# Shaping a minibinder against the protease Prp

The starting design is a helical minibinder of 91 residues, set against Prp, a ribosomal processing cysteine protease from Sulfobacillus. All structures and binding outcomes here come from computation, not from measurement.

Target sequence: MVTVGLTRGPDGQPWKLRVSGHAGQGAYGEDIVCAAVSALVETLSLGLARVVHEPAGGQVEPGNAEFLFHQPMGAETRAVVETILVGLKDLAASEPQAVRYQEQN

Starting binder: MSEEELKQIMLESYRKVIEKAYNKLKAGTITSQEIDDAFFAMLFVIQLKDDDELIELAREYKRAVFTAKSEEEMLKRIEPILKKFLERLNQ

Here is the predicted structure of the unmutated complex.
């Protein structure tokens, strides 16, 4: 099970994206879904750094990774982040036993 | 603190995560959590260092994790990747 948590700031902009769960554990449908999550977050990381040139902060604690988005967030950066979030939400809706998506304000 | 000093502190934090995974893999005690933590640490490193070799190593790591047909095969494949990533990062 992979848990994806988004925290939004006062005007609804993404503030923090948390990802927790196993990357190398599933042998079945979970492997495919975990691979999809990994591809989306890898794309987020590279897109922020190489496309919009506004890399996120990052923290890694045991079993928990967090992208800490720079504030104020530019419109192009927000479009990249929201696009990745659309993908993560869709994956969670399609595979609810493998991915859980949560939002906080 | 300067932007460069903060970047180096963050890189050191990520290096420790990756190094812990490598050491535990060699000791035969690595957990799935540590395999996952190392991947995310690699992702944060490649945000900060525009280094094509590091990016390729992160890609190879992900491929090993998701295409290996057994845990034994996966661990054999990621060990040299972790080693090379650490060697490149320490240069």
């Amino acid at each position: 099970m992979v848990t994806v948590g988004l925290t939004r700031g006062p005007d609804g902009q993404p503030w923090k994206l948390r990802v927790s769960g196993h990357a190398g554990q599933g042998a079945y449908g979970e492997d495919i879904v975990c691979a999809a999550v990994s591809a989306l977050v890898e794309t987020l990381s590279l897109g922020l750094a190489r496309v919009v040139h506004e890399p996120a902060g990052g923290q890694v604690e045991p079993g928990n990774a967090e992208f800490l988005f720079h504030q104020p967030m530019g419109a192009e950066t927000r479009a990249v982040v929201e696009t990745i979030l659309v993908g993560l939400k869709d994956l969670a809706a399609s595979e609810p036993q493998a991915v859980r998506y949560q939002e906080q304000n | 603190m300067s932007e460069e000093e903060l970047k180096q502190i963050m890189l050191e934090s990520y290096r420790k995560v990756i190094e812990k995974a490598y050491n535990k893999l060699k000791a035969g005690t690595i957990t799935s959590q540590e395999i996952d933590d190392a991947f995310f640490a690699m992702l944060f490193v490649i945000q900060l260092k525009d280094d094509d070799e590091l990016i390729e190593l992160a890609r190879e790591y992900k491929r090993a994790v998701f295409t290996a047909k057994s845990e034994e095969e996966m661990l054999k494949r990621i060990e040299p990747i972790l080693k090379k990533f650490l060697e490149r990062l320490n240069q």

The binder's second helix lies between a target helix carrying S38, V41, E42 and S45 and target strands carrying G58, V60, A65 and F67. It presents F40, L43, F44 and Q47 to this surface, while its N-terminal end approaches the target's loops. From helix 1, binder Y14 reaches target G58. From helix 3, binder K62 pairs with target E42, and binder F66 rests against target C34, A35 and S38.

Each variant is built from, and compared with, the current lead, which at first is the starting design.

## 1. Q33H and F44Y

Substituting Q33H and F44Y makes the modelled interaction much weaker. On helix 2, H33 keeps the glutamine's contact with target G63 but loses P62. Y44 adds hydrogen bonds to the backbone of target Q59 and E66 while losing A65. New hydrogen bonds do not guarantee a gain, though either substitution could be responsible for the decline.

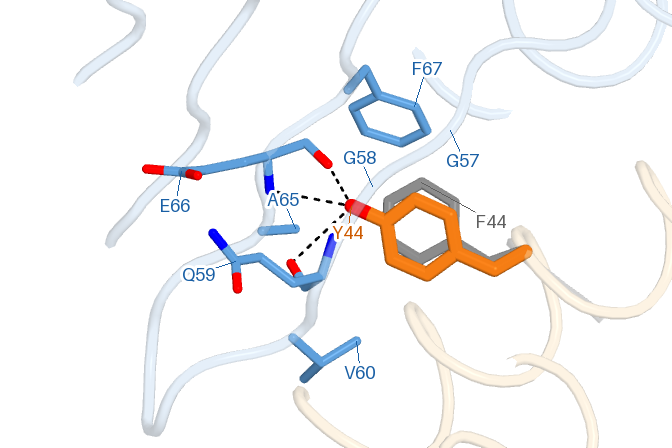
F44Y beside target Q59, V60, A65 and E66, with the old side chain gray, the new one orange and target residues blue. Each close-up shows one of several predicted models, with close polar atoms joined by dashes; the text goes by what most predictions agree on, which may be fewer bonds.

## 2. Y14W and I55R

Y14W with I55R comes out far behind in the prediction. No reliable pose emerges, so only the old contacts can guide us. Tryptophan lacks the hydroxyl with which Y14 can bond to the backbone of target G58. Arginine puts a charge where I55 met target L46, close to the target's positive R50.

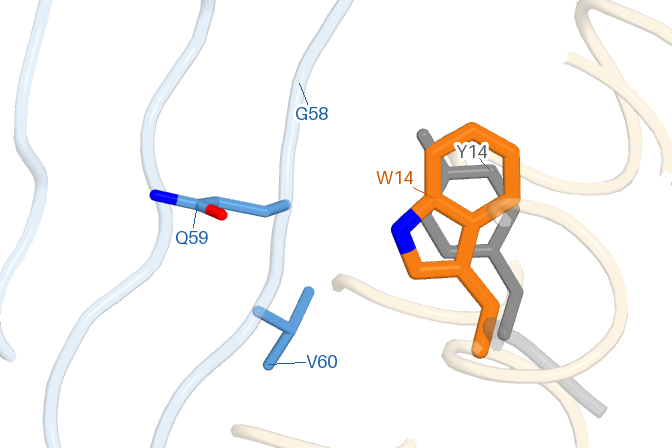
Y14W with target G58, Q59 and V60.

## 3. D36V and D37E

Together, D36V and D37E are predicted to impair binding severely. The binder's placement becomes uncertain. D36 lay against target A23, while D37 touched target V60 and P62 and hydrogen-bonded to the G63 backbone. Glutamate may be too long for that bond, but the loss of D36 could matter as much.

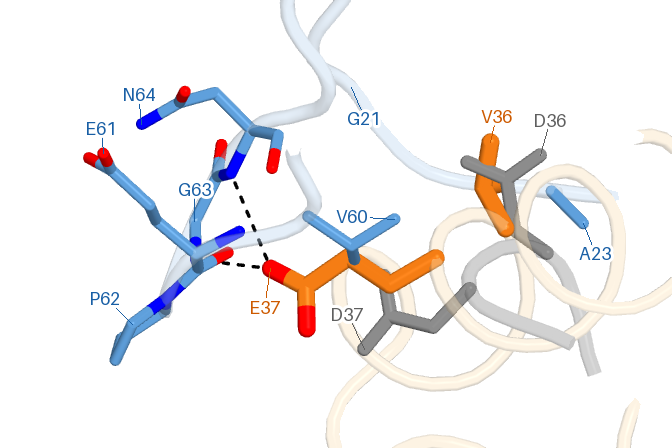
D36V and D37E near target A23, V60, P62 and G63.

## 4. F40K and Q47E

The modelled interaction gets far weaker with F40K and Q47E. This complex cannot be placed with confidence. F40 sat among target V19, V41 and A65, and Q47 bonded to the backbone of target A56. Both substitutions bring charge to largely nonpolar surroundings, where shedding water is probably costly.

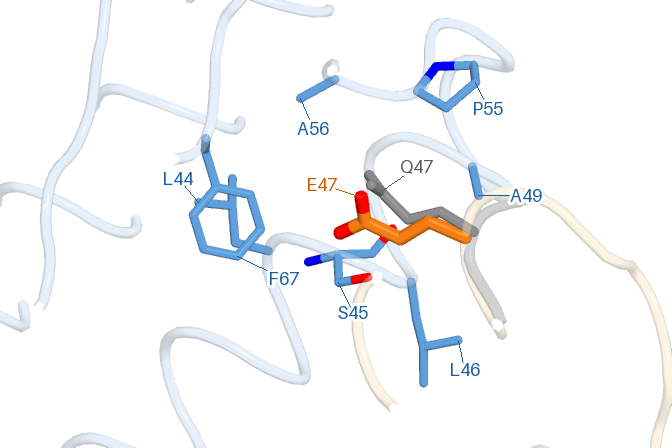
Q47E, laid onto the earlier design's pose, near target S45, P55 and A56.

## 5. Q47H

Q47H alone comes out behind in the prediction. Histidine hydrogen-bonds to target S45 but gives up the glutamine's contact with target P55 and its bond to the A56 backbone. Binder F40 and L43 also shift from target V41 toward F67. The rigid, polar ring seems to fit this site less well.

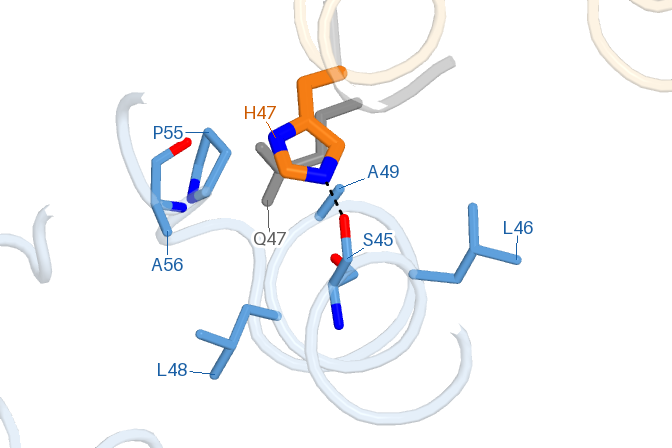
Q47H with target S45, P55 and A56.

## 6. F40I and A41I

The pair F40I and A41I is predicted to impair binding greatly. Of the phenylalanine's target partners, I40 keeps A65 and loses V19 and V41. Binder I41 presses against target V60, which alanine only grazed, while binder D37 loses target V60 and P62. An underfilled pocket or a displaced helix could explain the result.

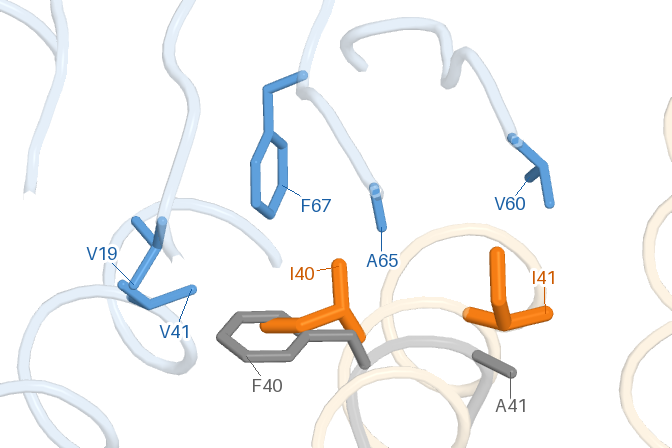
F40I and A41I among target V19, V41, V60 and A65.

## 7. F44E

With F44E, the modelled interaction gets much weaker. The prediction no longer settles on a pose. F44 spanned the target's strands, touching G58, V60, A65, E66 and F67. Glutamate removes that broad nonpolar face and probably leaves a charge with no suitable partner.

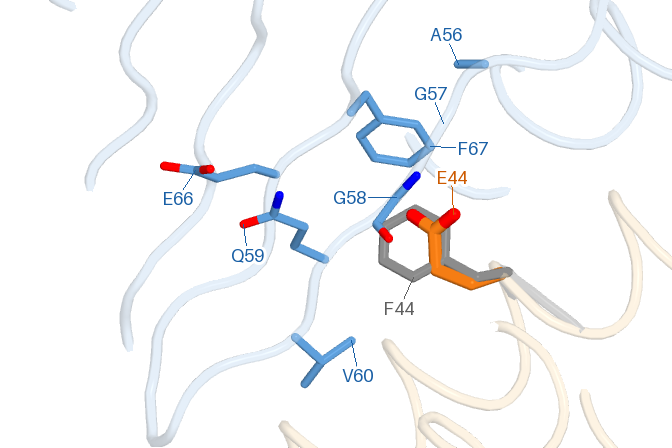
F44E, laid onto the earlier design's pose, with target G58, V60, E66 and F67.

## 8. S32D

S32D leaves predicted binding essentially unchanged. At the start of helix 2, serine rested against target Q25, whereas aspartate only brushes target H22 and Q25. This edge position appears to tolerate a charge, but the substitution is not kept.

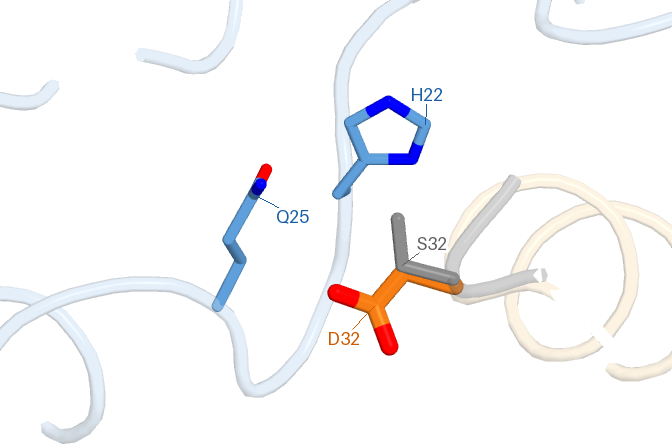
S32D near target H22 and Q25.

## 9. Y14F and D50K

Y14F combined with D50K falls far behind in the prediction. No dependable arrangement is found. Phenylalanine lacks the hydroxyl available for bonding to the backbone of target G58. In the loop after helix 2, lysine replaces a salt-bridge partner of target R50 with a like charge. The two effects cannot be separated here.

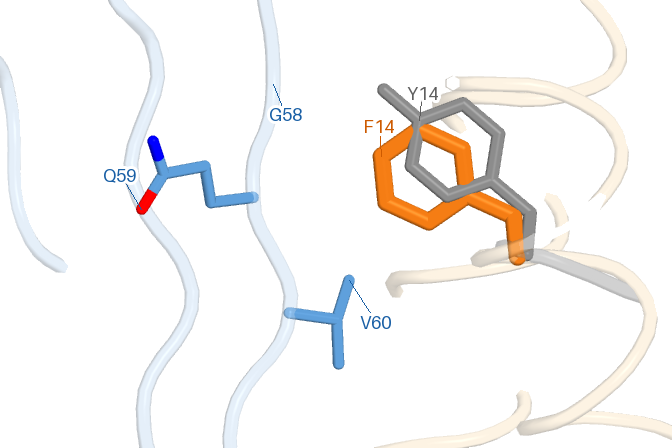
Y14F, laid onto the earlier design's pose, beside target G58, Q59 and V60.

## 10. D37M

D37M is predicted to impair binding. Methionine touches target V60, G63 and N64, but loses P62 and the hydrogen bond to the G63 backbone. Binder L43 also loses target V41 and its backbone bond to target S45. Nonpolar contact apparently does not make up for a short polar anchor at this loop.

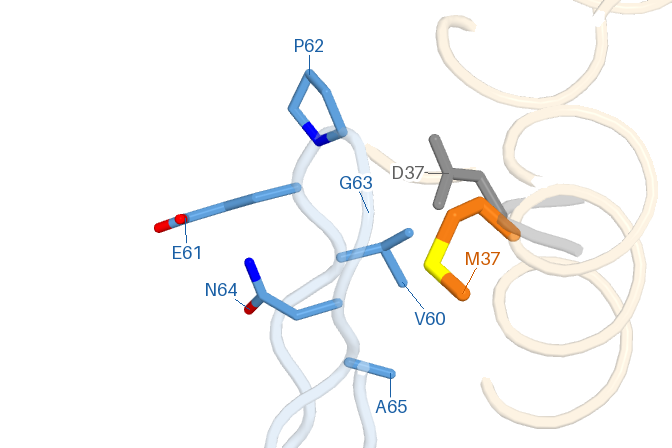
D37M with target V60, P62, G63 and N64.

## 11. I46A and V65W

The modelled interaction gets weaker with I46A and V65W. Alanine drops the contact that I46 made with target L46. On helix 3, W65 reaches target A23 and Y28, where valine had no lasting partner. Binder L43 shifts too, leaving target V41. Whatever the tryptophan adds, the pair is a net loss.

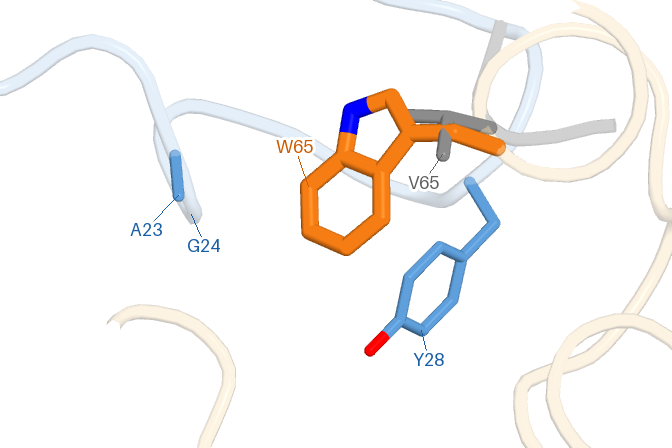
V65W near target A23, G24 and Y28.

## 12. S32D and Q33E

S32D with Q33E comes out ahead in the prediction and becomes the current lead. D32 now lies against target H22 in place of Q25, and E33 keeps target G63 but loses P62. Farther off, target R50 gains contact with binder D50 and a bond to the backbone of binder I46, while losing its salt bridge to binder D52.

Since S32D alone was neutral, Q33E seems to matter, by itself or in partnership. The contacts do not clearly explain why.

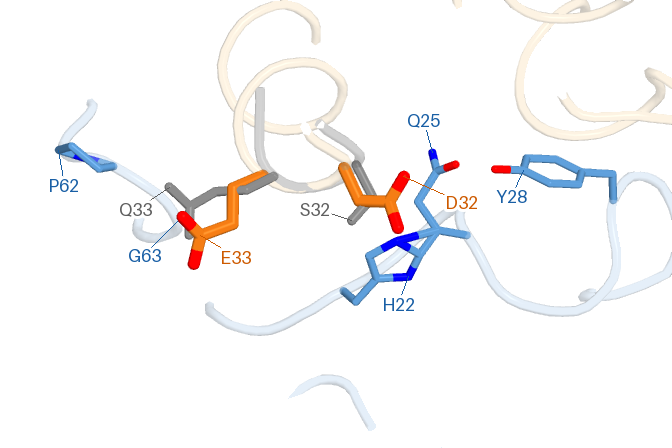
S32D and Q33E with target H22, Q25, P62 and G63.

## 13. D37A and F44Y

Adding D37A and F44Y to the new lead makes the modelled interaction far weaker. A37 touches target P62 but loses V60 and the bond to the G63 backbone. Y44 bonds to the backbone of target E66 and loses G58. Both variants containing Y44 fare badly, which casts suspicion on its hydroxyl, although neither isolates it.

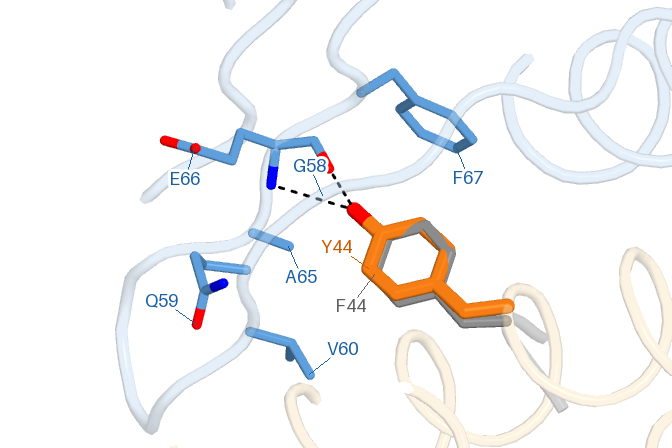
F44Y with target G58, V60, E66 and F67.

## 14. D36L

D36L comes out behind in the prediction. In the current lead, D36 hydrogen-bonds to the backbone of target A23, which leucine can only lean against. Binder D32 also loses target H22, and binder F66 loses a backbone bond to target G29. The aspartate may help hold the binder against these loops.

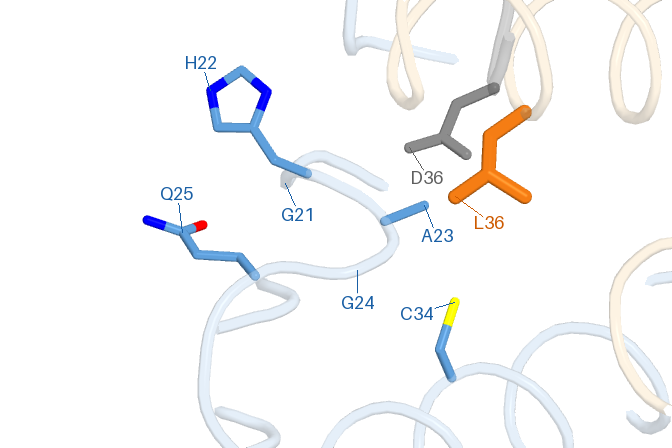
D36L near target H22, A23 and G24.

## 15. I55F

Predicted binding stays about level with I55F. In the current lead, I55 on helix 3 only skims target R50, whereas phenylalanine reaches target L46. The larger side chain appears to fit without adding a clear benefit, so isoleucine stays.

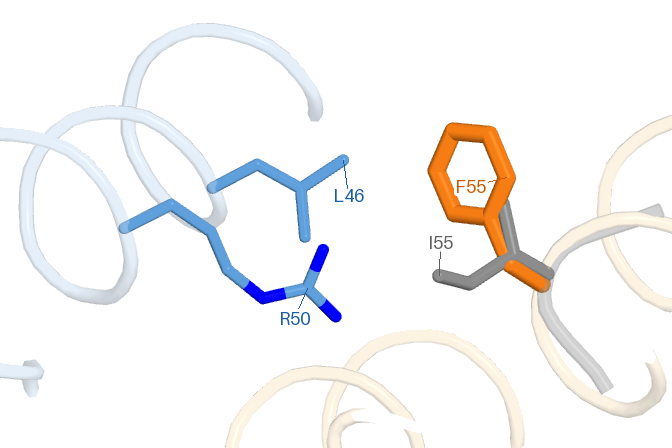
I55F with target L46 and R50.

## 16. F66K

F66K is predicted to impair binding sharply. The model gives no trustworthy pose. F66 covered target C34, A35 and S38 at the start of the target helix, and its backbone bonded to that of target G29. A flexible, charged lysine is probably a poor cover for these small side chains.

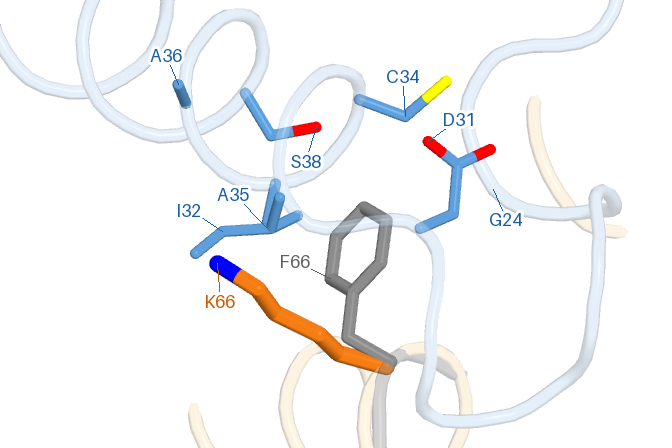
F66K, laid onto the earlier design's pose, near target C34, A35 and S38.

## 17. Q47I

With Q47I, the modelled interaction gets stronger, and this variant becomes the current lead. Glutamine hydrogen-bonded to target S45 and the A56 backbone. Isoleucine gives up those bonds and nestles among target S45, L48, P55, A56 and F67. Binder D52 regains its salt bridge to target R50, while binder I46 loses target L46. Given that histidine did worse than glutamine, this pocket seems to reward nonpolar fit over hydrogen bonding.

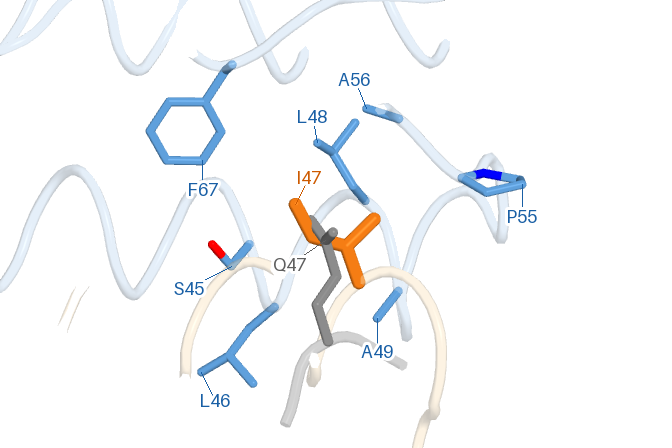
Q47I among target S45, L48, P55, A56 and F67.

## The final design

The best design overall is variant 17, carrying S32D, Q33E and Q47I. It comes out far ahead of the start in the prediction, with a confidently modelled interface.

Final binder: MSEEELKQIMLESYRKVIEKAYNKLKAGTITDEEIDDAFFAMLFVIILKDDDELIELAREYKRAVFTAKSEEEMLKRIEPILKKFLERLNQ

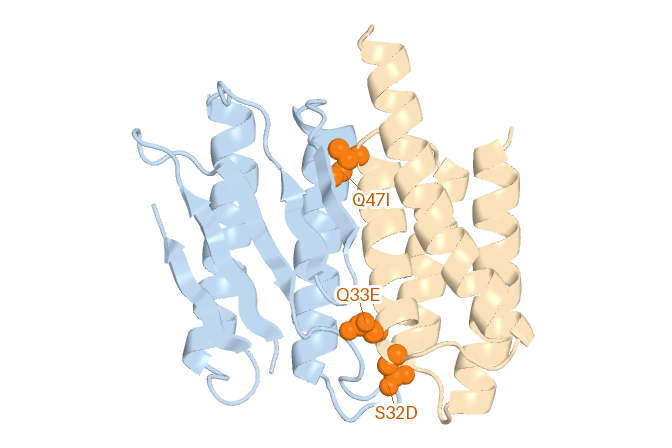
The whole final complex, with the target pale blue, the binder pale orange and side chains that differ from the start as orange spheres.

## What this target wants

The predictions favor a nonpolar stripe along binder helix 2: F40 against target V19, V41 and A65, L43 against target V41, F44 across the strands, and I47 beside target L48 and F67. On helix 3, they favor F66 over target C34 and A35. The evidence is most direct at binder positions 44, 47 and 66, since F40 was changed only in pairs and L43 was never changed.

Around this core, the predictions favor short polar anchors at binder D36 and D37, facing the target's H22–A23 and P62–G63 loops, and the acidic pair D32 and E33. The best design also keeps binder Y14 bonded to target G58, binder D50 and D52 paired with target R50, and binder K62 paired with target E42, though none was tested alone. Binder position 55 tolerates isoleucine or phenylalanine.

The changes to avoid, by these predictions, are charges in the nonpolar core, histidine at binder position 47, nonpolar replacements for binder D36 or D37 and, less certainly, tyrosine at binder position 44.